Researcher: The target is small ribosomal subunit protein eS17 from Halobacteria: MPVQPDYVKKVGGILLERYPEAFTDDFDRNKESVTVLTNVDSKSVRNRIAGYITRRGGEPPRTVEREPSSTAE

The starting antibody Fv, numbered sequentially along each chain, is: VH: EVKLEESGGGLVQPGGSMKLSCVASGITLSSHIMSWVRQSPEKGLEWVAEIRRKSRSYATHYAASVKGRFTISRDDSKSSVYLQMNNLRPEDTGIYYCTTVDDLYNALDYWGQGTSLTVSS VL: DIVLTQSPASLAVSLGQRATISCRASESLDFGRLKGLNWFQQRPGQPPKLLIYAASNLASGVPARFSGSGSGTDFSLNIHPMEEDDTAMYFCQQGHDYPWTFGGGTKLEIK

Folding the sequences together gives this model.
Amino acid sequence: MPVQPDYVKKVGGILLERYPEAFTDDFDRNKESVTVLTNVDSKSVRNRIAGYITRRGGEPPRTVEREPSSTAE
Amino acid sequence: EVKLEESGGGLVQPGGSMKLSCVASGITLSSHIMSWVRQSPEKGLEWVAEIRRKSRSYATHYAASVKGRFTISRDDSKSSVYLQMNNLRPEDTGIYYCTTVDDLYNALDYWGQGTSLTVSS
Amino acid sequence: DIVLTQSPASLAVSLGQRATISCRASESLDFGRLKGLNWFQQRPGQPPKLLIYAASNLASGVPARFSGSGSGTDFSLNIHPMEEDDTAMYFCQQGHDYPWTFGGGTKLEIK
Repeated sequence: MPVQPDYVKKVGGILLERYPEAFTDDFDRNKESVTVLTNVDSKSVRNRIAGYITRRGGEPPRTVEREPSSTAE
Repeated sequence: EVKLEESGGGLVQPGGSMKLSCVASGITLSSHIMSWVRQSPEKGLEWVAEIRRKSRSYATHYAASVKGRFTISRDDSKSSVYLQMNNLRPEDTGIYYCTTVDDLYNALDYWGQGTSLTVSS
Repeated sequence: DIVLTQSPASLAVSLGQRATISCRASESLDFGRLKGLNWFQQRPGQPPKLLIYAASNLASGVPARFSGSGSGTDFSLNIHPMEEDDTAMYFCQQGHDYPWTFGGGTKLEIK
């Protein structure tokens, strides 16, 4: 199945939102986390997801600034 | 050797306030997600609150039973985590543990010895 | 909230025999290949200690006589052979979704 750029960004975004602490700016560590947190069998696809996450510095999508509570909602 | 040492527990009347402290040694606190967990005979183990690292803007999460009454905070320069508890209720009674939280597995991997809190008239 | 139901509540096992403790989750704890179920031991007068993370991985310093298995909603902790020092409370804990929750515990003792 050909891998779409939107698929890579969508999966990467879900991972960053659900497991934000599992990712850093280190590609090798992000590859390991992607392997654990997905059922994706293709190494090439996993590496593309990890690459996307690494280019974002391991940071989740920016959220709108909120009241003093910073808890995920 | 990792050590988490809680303090600040005691006896308090309903409606009162208490602040718990946790001092860490043998780890670099700033590298860790930290949490509080309480234990009572009636309710068993109950996760209370979590505070993330500076890289995640010290984001916090709370159990529904304490949200709005408890505030978790940290001071990485003092290797310390705090739990400010306001408007205490008898059901807040228990042993409070400071814990670390694993990045990937969300396992509560290191625990202190606990500090006892009793909320009673 | 994810509810974890442990069984049995209490178990007595002879030295050298096998102890099996079950944990059932109210929803799947799987996320990709990750199985979000961890196991803890709490000896009398002590805080909980991590035994098993992600269903089947031994924590550092934990003897090989402890093992874990399962996926989805059904998980087991196995102790074989049973030793005197294994007398304790055992808890499962899920790291799948907030709030983190624990099972009610299983008291394990020597028969």

Modeller: All structures and outcomes here are computed predictions, not measurements.

Researcher: The first round is heavy-chain R53Y, in CDR-H2, where the arginine forms a salt bridge with target E21. What happens?

Modeller: It is a far poorer predicted binder, with no reliable pose. A rigid aromatic ring may fit badly beside E21.

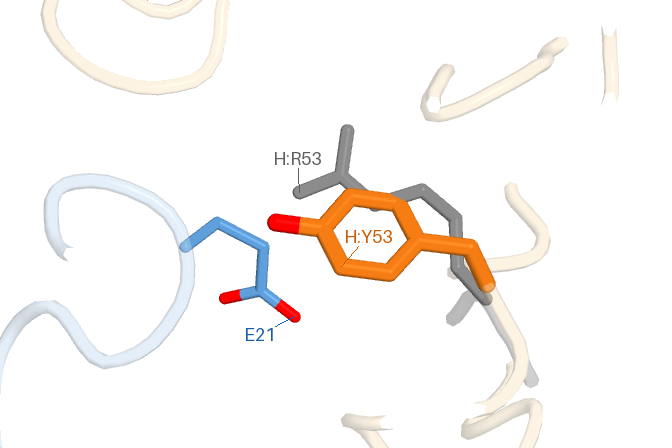
Heavy-chain R53Y near target E21, with the old side chain gray, the new one orange and target residues blue. Dashes in these pictures mark polar contacts in a single prediction; some don't hold up in repeat predictions, and the text doesn't count them.

Researcher: Heavy-chain L104, in CDR-H3, rests against target V36 and L37. What about L104I?

Modeller: That falls far behind in the prediction, and the complex is uncertain. Isoleucine is similarly hydrophobic but branches nearer the backbone, so shape probably matters.

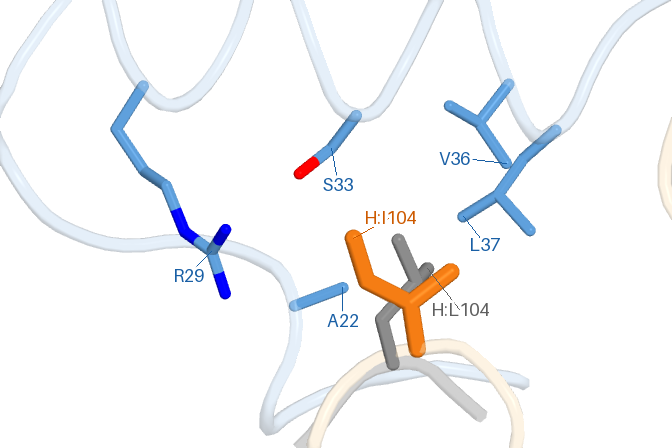
Heavy-chain L104I with target V36 and L37.

Researcher: Heavy-chain R56, in CDR-H2, lies against target P20 and hydrogen-bonds to the backbone of P20, F23 and G58. And R56S?

Modeller: It is far inferior by the score. No dependable pose emerges; serine is presumably too short to span those backbone groups.

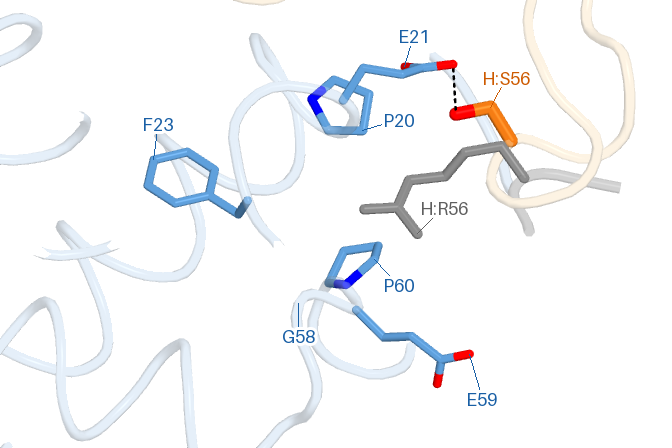
Heavy-chain R56S with target P20, F23 and G58.

Researcher: How does heavy-chain L104F do, replacing the leucine against target V36 and L37?

Modeller: It comes out behind in the prediction, again without a trustworthy pose. The ring may be too bulky for the space leucine fills.

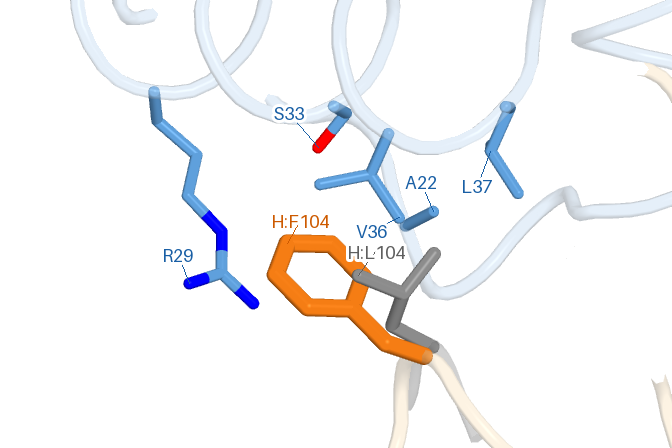
Heavy-chain L104F with target V36 and L37.

Researcher: Heavy-chain D103, in CDR-H3, touches target E21, and both are negative. What does D103K do?

Modeller: It gives a better predicted binder and becomes the best design so far. Lysine still touches E21 but forms no salt bridge, so the gain probably comes from relieving repulsion.

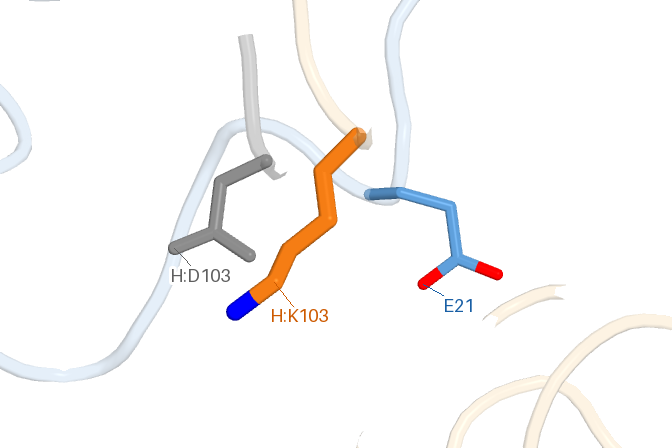
Heavy-chain D103K beside target E21.

Researcher: Next is heavy-chain S55R, in CDR-H2, where serine only grazes target E21.

Modeller: This is superior by the score and is carried forward with D103K. Arginine hydrogen-bonds to the backbone of target F23 and G57, apparently reaching carbonyls that serine cannot.

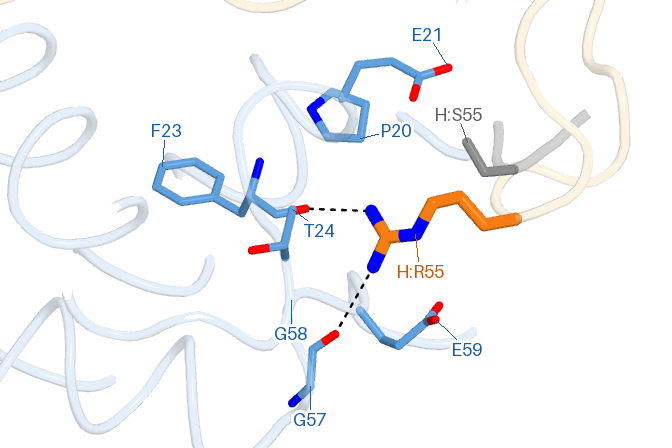
Heavy-chain S55R with target E21, F23 and G57.

Researcher: And heavy-chain R55Y, replacing that arginine and its bonds to target F23 and G57?

Modeller: The prediction puts it behind, so arginine stays. Tyrosine bonds to the F23 backbone, as heavy-chain R56 now does too, but misses G57. Arginine's branched tip seems better at bridging the two target loops.

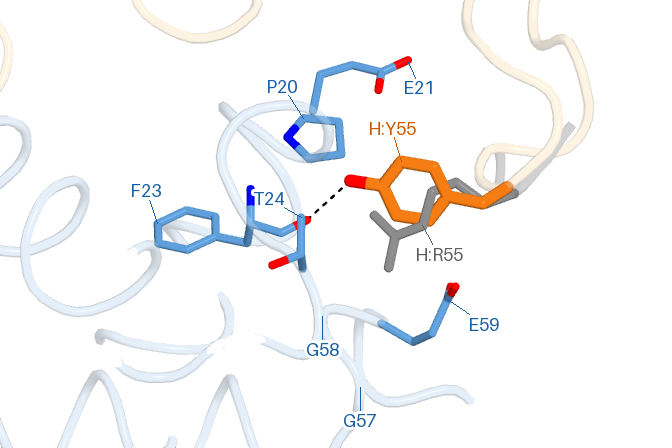
Heavy-chain R55Y with target F23 and G57.

Researcher: Heavy-chain R52, in CDR-H2, leans on target E21. What comes of R52Q?

Modeller: A poorer predicted binder. Glutamine still touches E21, and heavy-chain R55 gains a salt bridge to E21 and a bond to the P20 backbone. However, heavy-chain L104 loses target V36, which may outweigh those gains.

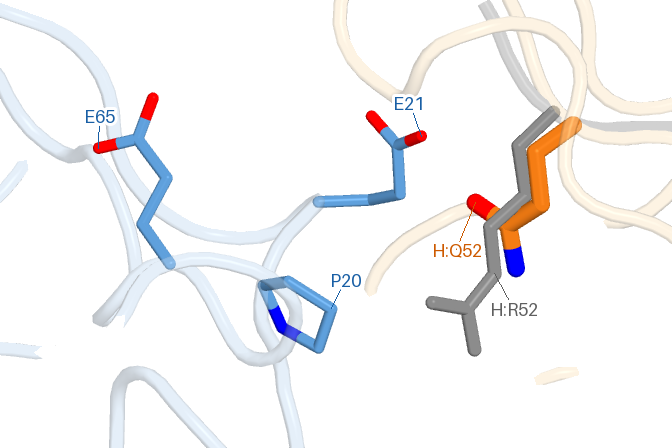
Heavy-chain R52Q with target P20 and E21.

Researcher: Light-chain D97, in CDR-L3, just brushes target R18. Does D97E change anything?

Modeller: It is level by the score and is not kept. Glutamate also only brushes R18, so the extra length seems to add nothing.

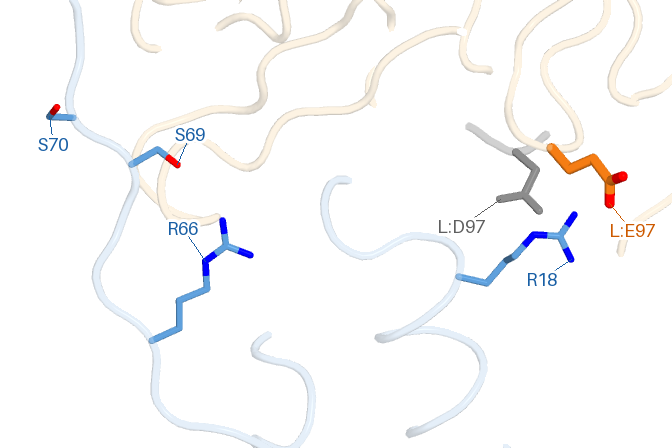
Light-chain D97E near target R18.

Researcher: In the best design so far, heavy-chain R53 holds target E21 by a salt bridge and hydrogen bonds involving both backbones. What about R53K?

Modeller: It comes out far behind in the prediction. Lysine keeps the salt bridge but loses the hydrogen bonds, and heavy-chain L104 slips off target V36. Positive charge alone apparently cannot reproduce arginine's fit.

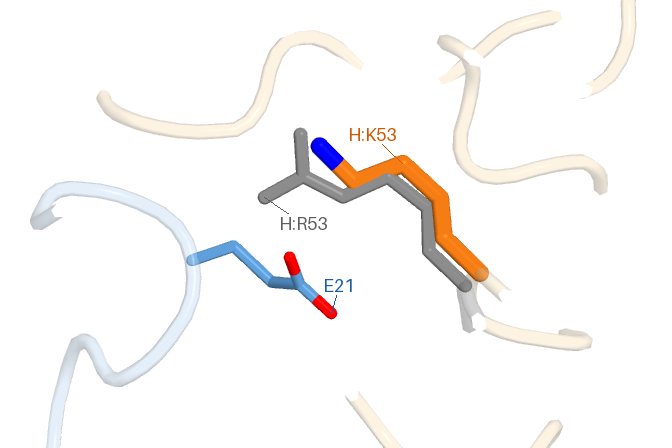
Heavy-chain R53K beside target E21.

Researcher: Light-chain G32, in CDR-L1, lightly contacts target V36 through N39. How does G32D fare?

Modeller: It is far inferior by the score, and no convincing pose is found. A charged side chain may crowd this close approach, or the loop may need glycine's flexibility.

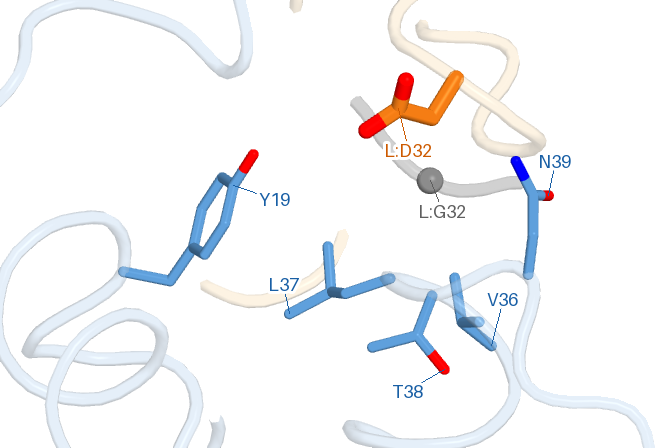
Light-chain G32D with target V36, L37, T38 and N39.

Researcher: What about heavy-chain R53G, removing the side chain that pairs with target E21?

Modeller: The prediction is about even, and the arginine stays. Glycine makes no stable target contact, but heavy-chain R52 takes up a salt bridge with E21. Perhaps an empty space lets this neighbour compensate, whereas tyrosine or lysine gets in the way.

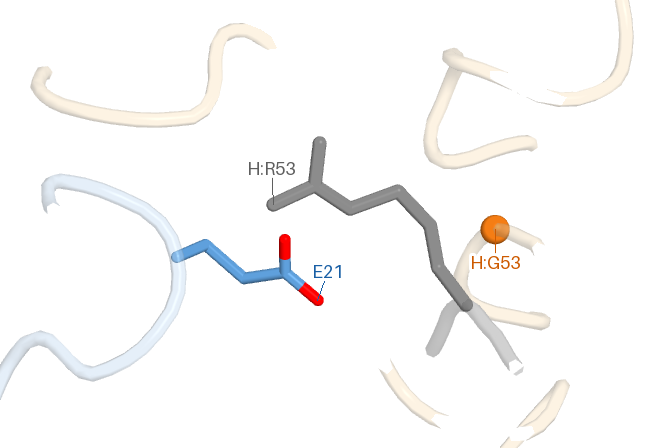
Heavy-chain R53G beside target E21.

Researcher: Heavy-chain N106, in CDR-H3, scarcely reaches target Y19. What does N106R bring?

Modeller: It comes out ahead in the prediction and joins D103K and S55R in the best design so far. Arginine lies against Y19 and hydrogen-bonds to the backbone of target R18, its length probably making both possible.

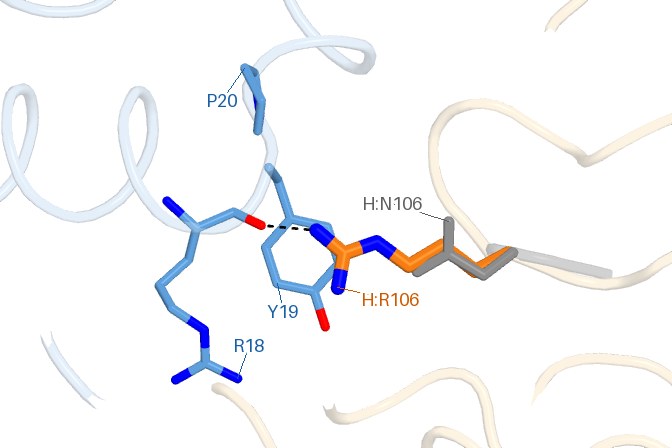
Heavy-chain N106R with target R18, Y19 and P20.

Researcher: Now heavy-chain R52Y, where the arginine rests against target E21.

Modeller: The predicted binding is much the same, and the edit is not kept. Tyrosine touches both P20 and E21. Given the glutamine result, size may count for more than charge here.

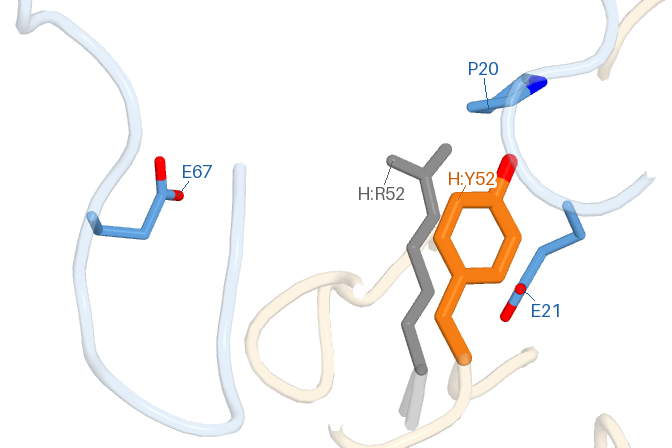
Heavy-chain R52Y with target P20 and E21.

Researcher: And heavy-chain L104S, at the leucine covering target V36 and L37?

Modeller: That is a far poorer predicted binder. Serine only skims those residues and their neighbours. Heavy-chain Y105 picks up V36, and heavy-chain K103 meets A22 and leaves the like-charged R29. But heavy-chain R56 loses target P60, and light-chain R33 loses its backbone bond to V36. A small polar residue probably leaves the hydrophobic patch unfilled, letting the interface shift.

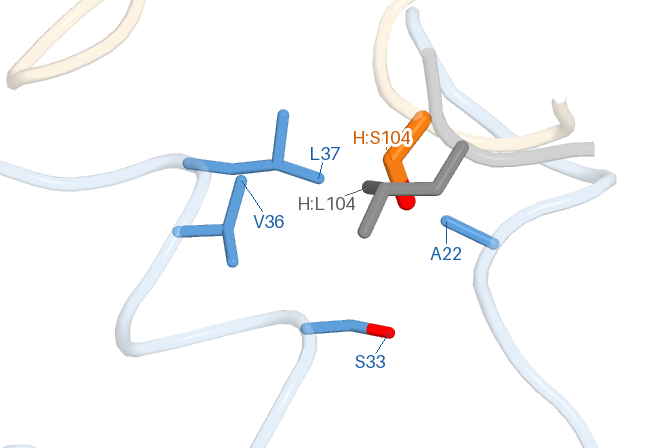
Heavy-chain L104S with target A22, S33, V36 and L37.

Researcher: Which design is best overall?

Modeller: The one with heavy-chain S55R, D103K and N106R. It is a far better predicted binder than the start, with a confidently modelled interface: VH: EVKLEESGGGLVQPGGSMKLSCVASGITLSSHIMSWVRQSPEKGLEWVAEIRRKRRSYATHYAASVKGRFTISRDDSKSSVYLQMNNLRPEDTGIYYCTTVDKLYRALDYWGQGTSLTVSS VL: DIVLTQSPASLAVSLGQRATISCRASESLDFGRLKGLNWFQQRPGQPPKLLIYAASNLASGVPARFSGSGSGTDFSLNIHPMEEDDTAMYFCQQGHDYPWTFGGGTKLEIK

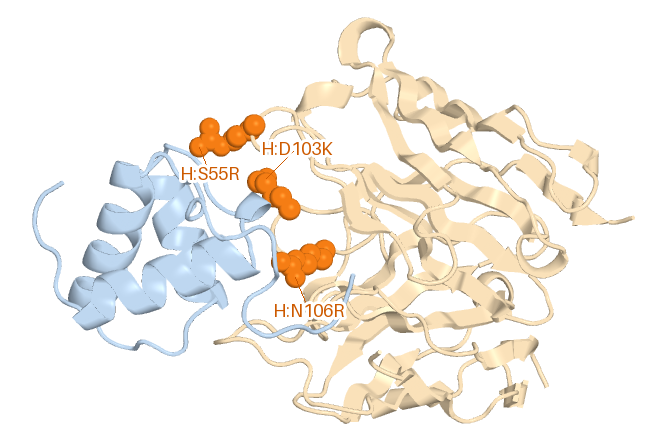
The final complex, with the target pale blue, the binder pale orange and side chains that differ from the start as orange spheres.

Researcher: What does this target want from a binder?

Modeller: Around target E21, the predictions favor heavy-chain R53 as a salt-bridge partner, a large side chain at heavy-chain 52, and lysine over aspartate at heavy-chain 103. They also favor arginines that reach exposed target backbone: heavy-chain R55 to G57, R56 to P20, F23 and G58, and R106 to R18.

On target V36 and L37, they favor leucine at heavy-chain 104 over every alternative tried. Light-chain F31 and L34 cover the adjoining Y19 and L37, and light-chain R33 bonds to the backbone around T38 and pairs with D41, though these positions are untested.

The predictions argue against aspartate at light-chain 32 and, on the heavy chain, glutamine at 52, tyrosine or lysine at 53, tyrosine at 55 and serine at 56. Even edits that preserve charge or hydrophobicity can cost heavily in predicted binding when they change the shape.